# Designing a minibinder for a DUF6140 family protein from Bacteroidales

Target sequence: MALFKVSVIRSYRGPSVVIEPGMSVQVSQFQLIDPVCFNGGQSVQDAFMRIYGIDLKKAGLLNVAYLRSERIG

Starting binder: GGIDLNKIYEITFDDGKSIRVRGKILRAFVRVERKKYPNFPDDLSAEETVEAMRQVLQAKRDESEAAMAAFMAEVEAVAQ

Modelled complex:
């Protein structure tokens, strides 16, 4: 079981969504694979929706240009 | 700066192994990502592009060598 911190590394300002550095979520998973890239990033999508109310997939932001993952446990 | 299409860029994985790609491969990677993600930026520096590509390739390699090879084939096809 691995714990990842997934952080915003690039600002985005759109009509329906704003993200900025300093925003982050924590996700856990069995796989030692970048959660942004694993299973379509579903765990990261769910966490951002729960914590910030942001639909990253709909906004086209669920990718490595905006998000960085770091294993923290 | 921007991507120099003819320069060789080195992508280094977590275990220290590396691959080398020409800048046209980095540009193709950006095109692949922009097809998937409409707001994927088109103004990344070469260094930011190398790191973004490294993250995707590292994840593919962690899944399997076949997944990494398939992703590289997709990027190479776009580079043509």
């Amino acid at each position: 079981m691995a714990l990842f911190k997934v952080s915003v590394i690039r600002s985005y300002r759109g009509p329906s969504v704003v993200i900025e550095p300093g925003m982050s979520v924590q996700v856990s998973q069995f796989q030692l694979i970048d959660p942004v890239c694993f299973n379509g990033g579903q765990s990261v999508q769910d966490a951002f929706m729960r914590i910030y109310g942001i639909d990253l997939k709909k906004a086209g932001l669920l990718n490595v240009a905006y998000l960085r993952s770091e294993r923290i446990g | 700066g921007g991507i120099d299409l003819n320069k060789i860029y080195e992508i280094t994985f977590d275990d220290g192994k590396s691959i080398r790609v020409r800048g046209k491969i980095l540009r193709a990677f950006v095109r692949v990502e922009r097809k998937k993600y409409p707001n994927f930026p088109d103004d990344l520096s070469a260094e930011e592009t190398v790191e973004a590509m490294r993250q995707v390739l590292q994840a593919k390699r962690d899944e399997s060598e076949a997944a990494m090879a398939a992703f590289m084939a997709e990027v190479e096809a776009v580079a043509q």

All structures and binding outcomes here are computed predictions, with no affinity measurements behind them.

## Variant 1

True or false: with P41I, D62F and E63F, the binder is predicted to bind less well than the starting design.

Prediction: True, far less well. Originally, binder Pro41 rests against target Arg10, Ala65 and Tyr66, while binder Asp62 and Glu63 graze the area around target Ile33. The variant has no reliable placement, so contacts cannot identify the cause.

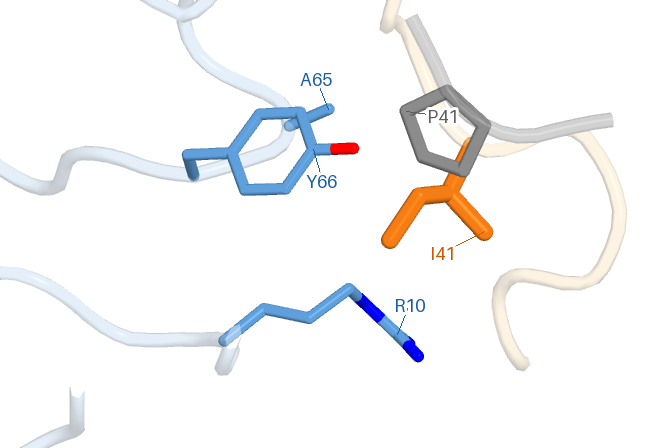
P41I near target Arg10, Ala65 and Tyr66, with the old side chain gray, the new one orange and target residues blue. Throughout, dashed lines are the polar contacts of just the one model drawn; the description keeps to bonds found in a majority of the models.

## Variant 2

Does the A52I, Q55D, D62M variant bind more tightly in the model than the starting design?

Prediction: Yes, more tightly. All three substitutions lie in the binder's second helix. Ile52 covers target Val64 and Ala65, where alanine only brushed Val64. Asp55 turns glutamine's contact with target Arg68 into a salt bridge, and Met62 settles against target Leu32 and Ile33. Added nonpolar contact and charge pairing may both help. This becomes the current lead.

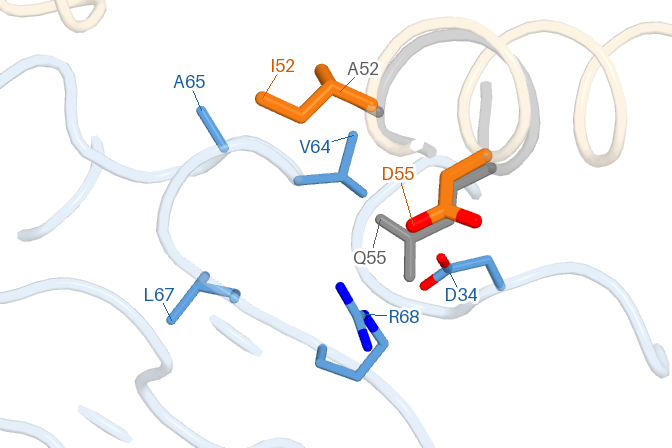
Q55D and A52I near target Val64, Ala65 and Arg68.

## Variant 3

Briefly: what do D43V and M62L do to predicted binding?

Prediction: They impair it. Valine cannot keep the salt bridge from binder loop residue Asp43 to target Arg10, and Leu62 touches target Ile33 but gives up Leu32. Either loss could matter.

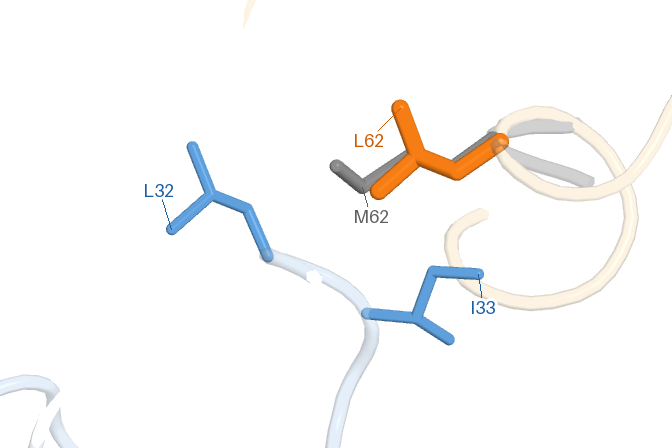
M62L beside target Leu32 and Ile33.

## Variant 4

True or false: with E51H and I52L, modelled binding falls below that of the current lead.

Prediction: True, far below. Binder His51 hydrogen-bonds to target Arg68, which glutamate hardly reached, and Leu52 keeps isoleucine's partners, target Val64 and Ala65. The contacts do not explain the drop.

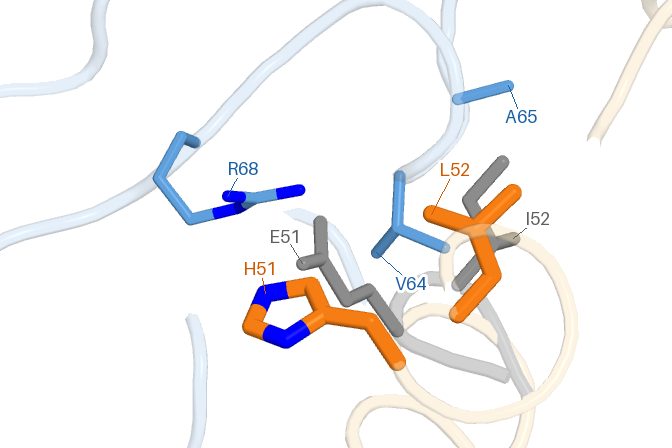
I52L and E51H near target Val64, Ala65 and Arg68.

## Variant 5

Is the P41Y, A59H variant expected to bind more tightly than the current lead?

Prediction: No, much less tightly. Larger rings replace binder Pro41, by target Tyr66, and binder Ala59, against target Cys37. Crowding is plausible, but the variant finds no dependable docking position to confirm it.

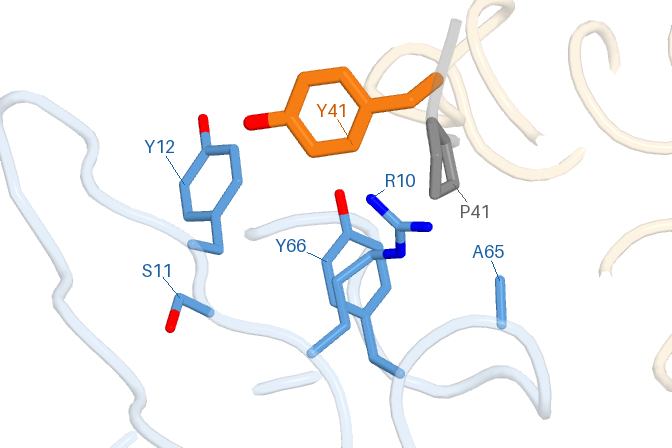
P41Y, overlaid on the earlier design's pose, near target Arg10, Tyr12, Ala65 and Tyr66.

## Variant 6

How do D43H, V56W and M62N affect computed binding?

Prediction: They impair it greatly. Binder Trp56 reaches target Cys37 and Val64, where valine made only glancing contact. Asn62 trades methionine's nonpolar packing for a hydrogen bond to the target's Leu32 backbone. His43 loses the salt bridge to target Arg10, as valine did, which makes that loss a suspect without isolating it.

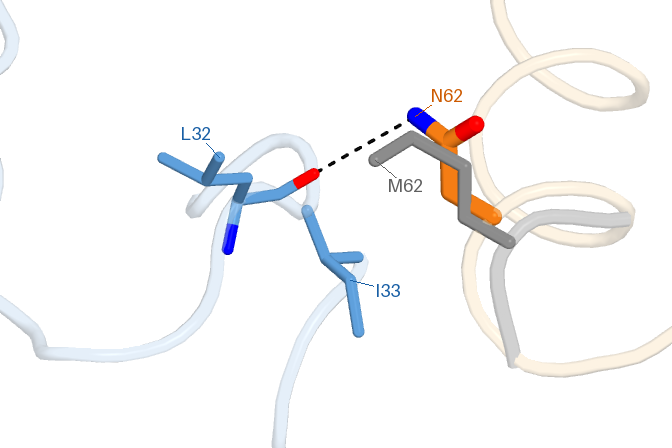
M62N beside target Leu32 and Ile33.

## Variant 7

True or false: V56F, M62E and E76K leave the binder with weaker predicted binding than the current lead.

Prediction: True, much weaker, and its position on the target is uncertain. Binder residue 56 gains bulk near target Val64, and residue 62 gains a charge beside nonpolar target Leu32 and Ile33. Glu76, in the binder's third helix, has no lasting contact to lose. These effects cannot be separated.

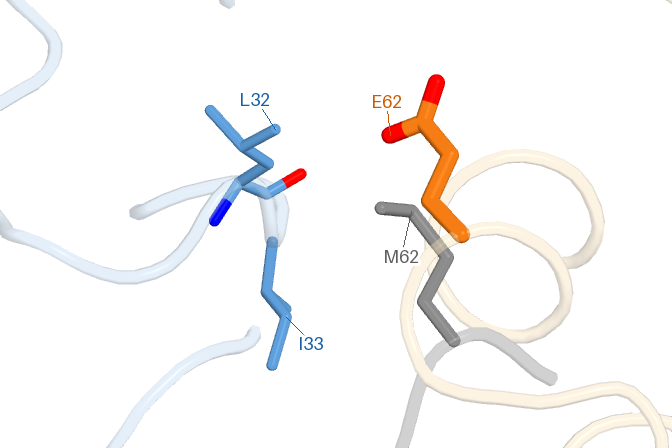
M62E near target Leu32 and Ile33.

## Variant 8

Does the D55R, M62D variant bind more tightly in the model than the current lead?

Prediction: Yes, more tightly. Binder Arg55 gives up aspartate's salt bridge to target Arg68 and forms one with target Asp34. It also hydrogen-bonds to the target backbone at Val64 and Leu67 while lying against Val64 and Arg68. The restored Asp62 only skims target Leu32 and Ile33, so arginine's reach is the likelier benefit, though it is not tested alone. Both substitutions enter the current lead.

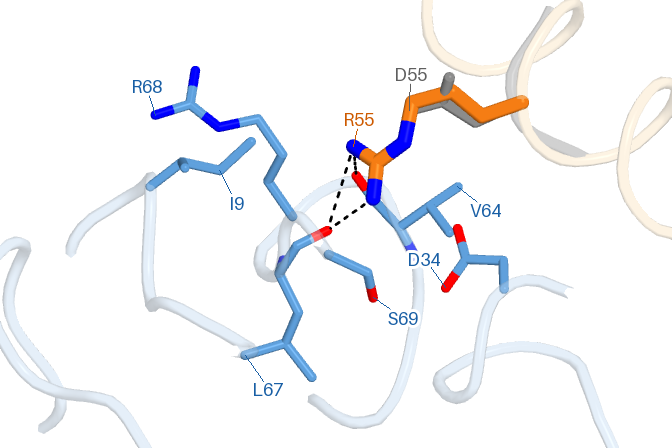
D55R among target Asp34, Val64, Leu67 and Arg68.

## Variant 9

Briefly: what do P38R and P41V mean for predicted binding?

Prediction: A large loss. Binder Arg38 exchanges proline's contact with target Gly60 for a hydrogen bond to the target's Lys58 backbone. Val41 loses target Ala65, and the salt bridge from binder Asp43 to target Arg10 disappears. Proline restricts backbone motion, so removing both may loosen the loop.

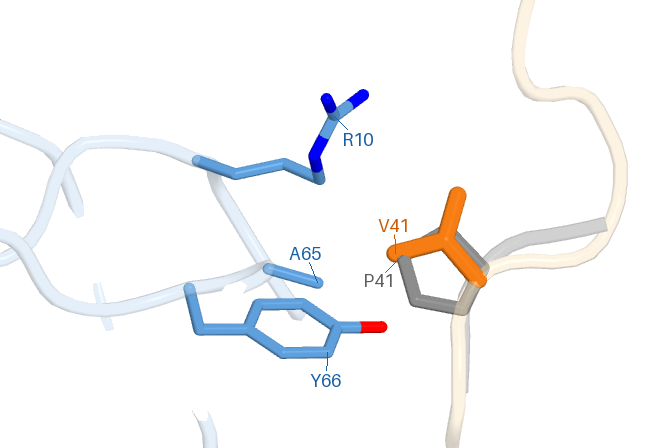
P41V near target Arg10, Ala65 and Tyr66.

## Variant 10

True or false: with D62T, the binder is expected to bind less well than the current lead.

Prediction: True, less well. Binder Thr62 sits against target Ile33, which aspartate touches only lightly, so lost contact is no clear explanation. Threonine's branching near the backbone may suit this helix poorly.

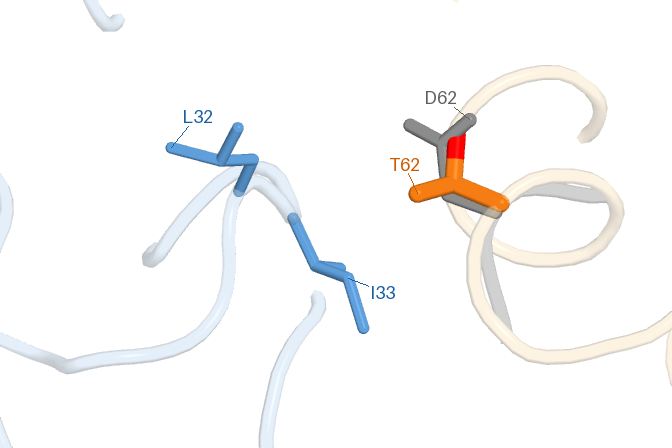
D62T beside target Leu32 and Ile33.

## Variant 11

Is the Y37D variant predicted to bind more tightly than the current lead?

Prediction: Yes, more tightly. In the binder's loop, Tyr37 merely leans on target Asn63. Aspartate hydrogen-bonds to it and also meets target Gly60. A short hydrogen-bond acceptor appears to suit this polar spot better than an aromatic ring. This isolated substitution joins the current lead.

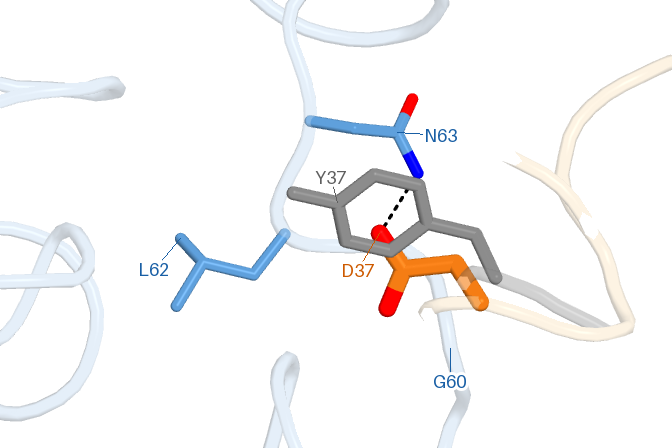
Y37D near target Gly60, Leu62 and Asn63.

## Variant 12

What is the modelled effect of N39W and F40Y on binding?

Prediction: They impair it severely. Binder Asn39 hydrogen-bonds to target Tyr12 and the target's Ala59 backbone. Tryptophan loses those bonds, though it still touches Tyr12 and keeps the main-chain bond to target Tyr66. Tyr40 retains phenylalanine's contacts with target Asn63 and Ala65, so the visible damage is at position 39, but either substitution could contribute.

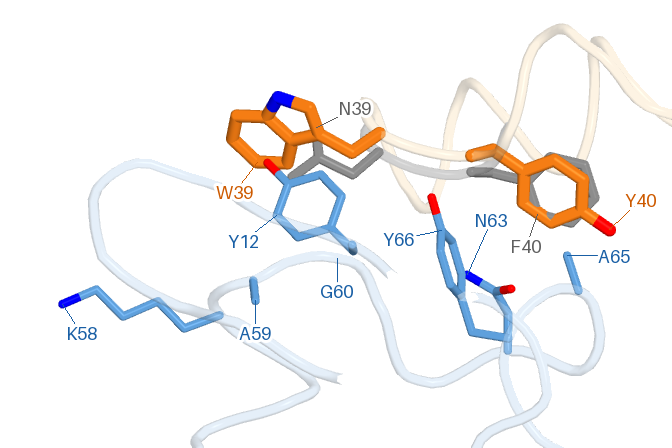
N39W and F40Y near target Tyr12, Ala59, Asn63, Ala65 and Tyr66.

## Variant 13

True or false: with N39S, the binder no longer matches the current lead in predicted binding.

Prediction: False; it binds about as well. Binder Ser39 preserves asparagine's hydrogen bonds to target Tyr12, Ala59 and Tyr66, and adds contact with target Gly60. Another small polar side chain can apparently do the same job. The current lead keeps Asn39.

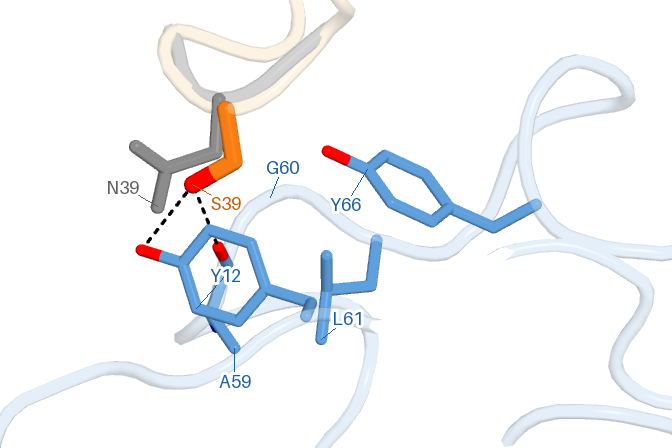
N39S among target Tyr12, Ala59, Gly60 and Tyr66.

## Variant 14

Does the N39Y variant bind more tightly in the model than the current lead?

Prediction: No, less tightly. Like tryptophan, binder Tyr39 touches target Tyr12 and keeps the main-chain bond to Tyr66, but loses the hydrogen bonds to Tyr12 and Ala59. The ring probably holds its hydroxyl too far out to act as serine's does.

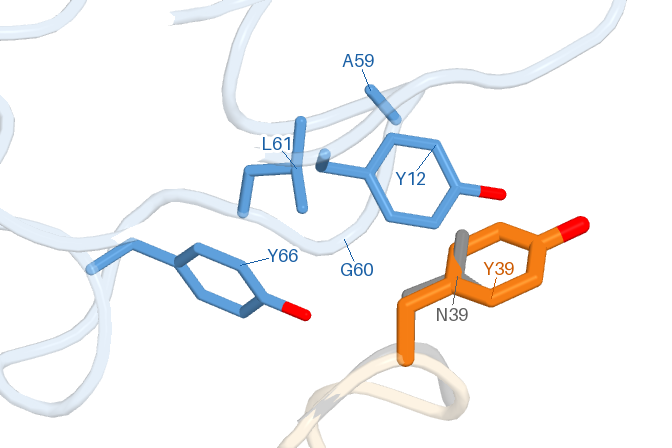
N39Y near target Tyr12, Ala59 and Tyr66.

## Variant 15

Briefly: how does predicted binding respond to N39S with F40A?

Prediction: It drops sharply, and no trustworthy arrangement of the complex remains. Since N39S alone is about neutral, F40A is the likely cause. Alanine removes the binder ring that lies across target Asn63 and Ala65 and may anchor the loop.

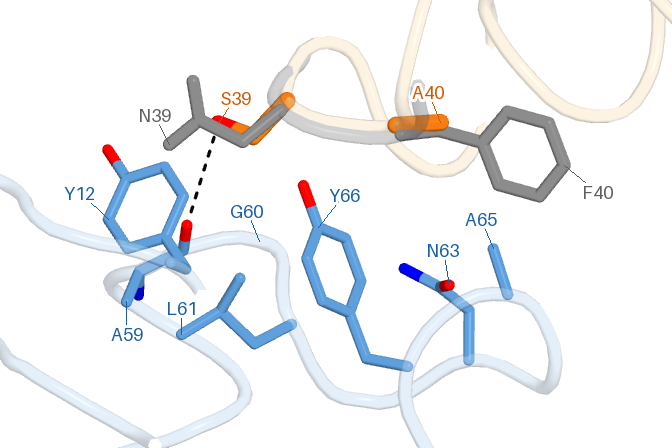
N39S and F40A near target Tyr12, Asn63, Ala65 and Tyr66.

## Variant 16

True or false: D37H, N39L and P41V together weaken computed binding relative to the current lead.

Prediction: True, greatly. Binder His37 touches target Asn63 without hydrogen-bonding to it. Leu39 touches target Tyr12 but loses all of asparagine's hydrogen bonds, and Val41 again misses target Ala65. Farther away, binder Arg55 comes close to the like-charged target Arg68. Any of these could contribute.

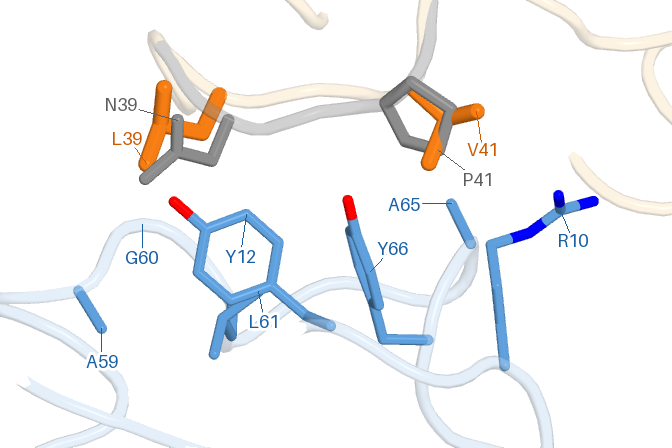
N39L and P41V near target Arg10, Tyr12, Ala65 and Tyr66.

## Variant 17

Is the I52Q variant expected to bind more tightly than the current lead?

Prediction: No, less tightly. In the current lead, binder Ile52 rests on target Ala65, whereas glutamine meets Val64 instead. A polar side chain probably suits this nonpolar patch less well. Contact with Ala65 is no guarantee, however, since the leucine variant keeps it and fares poorly.

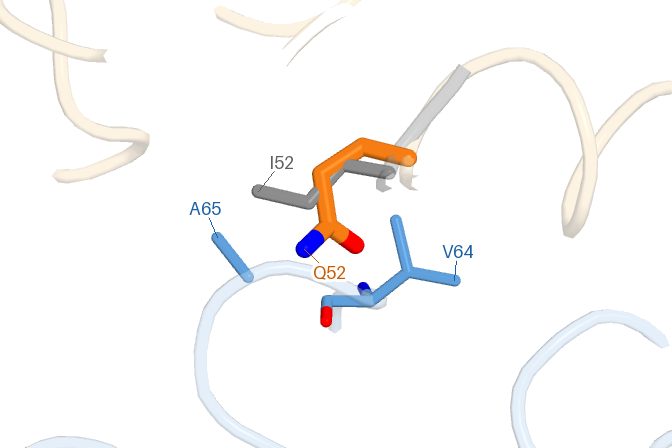
I52Q beside target Val64 and Ala65.

## Variant 18

What do F40I and D62S do to modelled binding?

Prediction: They impair it. Binder Ile40 still meets target Asn63 and Ala65, and Ser62, like aspartate here, touches target Ile33. However, binder Pro41 loses contact with target Ala65. Replacing the flat ring may shift the loop, though serine's share is unknown.

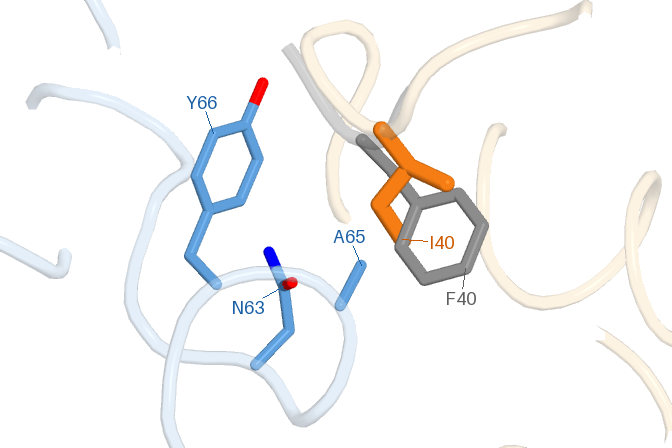
F40I near target Asn63, Ala65 and Tyr66.

## The final design

The best design is variant 11, which differs from the start by Y37D, A52I and Q55R. It is predicted to bind far better than the starting design, and its interface is modelled with confidence.

Final binder: GGIDLNKIYEITFDDGKSIRVRGKILRAFVRVERKKDPNFPDDLSAEETVEIMRRVLQAKRDESEAAMAAFMAEVEAVAQ

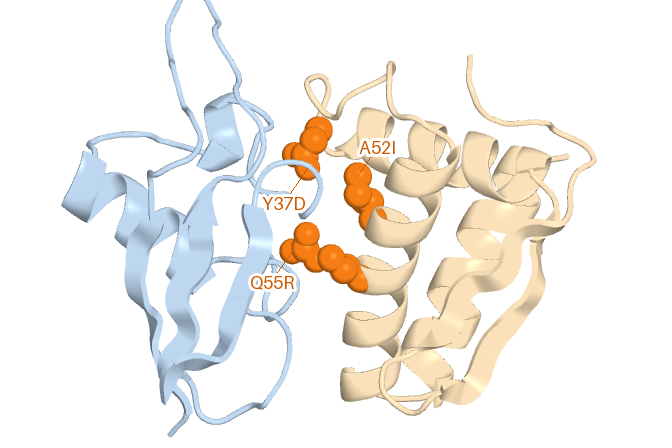
The final complex, with the target pale blue, the binder pale orange and side chains that differ from the start as orange spheres.

## What this target wants from a binder

In the binder's loop, the predictions favor aspartate at 37 to hydrogen-bond with target Asn63, and asparagine or serine at 39 for target Tyr12 and the Ala59 backbone. They favor phenylalanine at 40 over target Asn63 and Ala65, proline at 41 against target Arg10, Ala65 and Tyr66, and aspartate at 43 to pair with Arg10. Support for positions 41 and 43 comes only from combined substitutions.

In the binder's second helix, they favor nonpolar isoleucine at 52 against target Ala65, and long, positive arginine at 55, reaching target Asp34 and the backbone of Val64 and Leu67. Binder Ala59 stays against target Cys37, while binder Asp62 and Glu63 border target Ile33.

The predictions argue against bulky residues at binder position 39, alanine at 40, glutamine at 52 and threonine at 62. More tentatively, they discourage replacing the loop prolines, removing the charge at 43, or enlarging 56 and 59. An added contact does not by itself mean better predicted binding.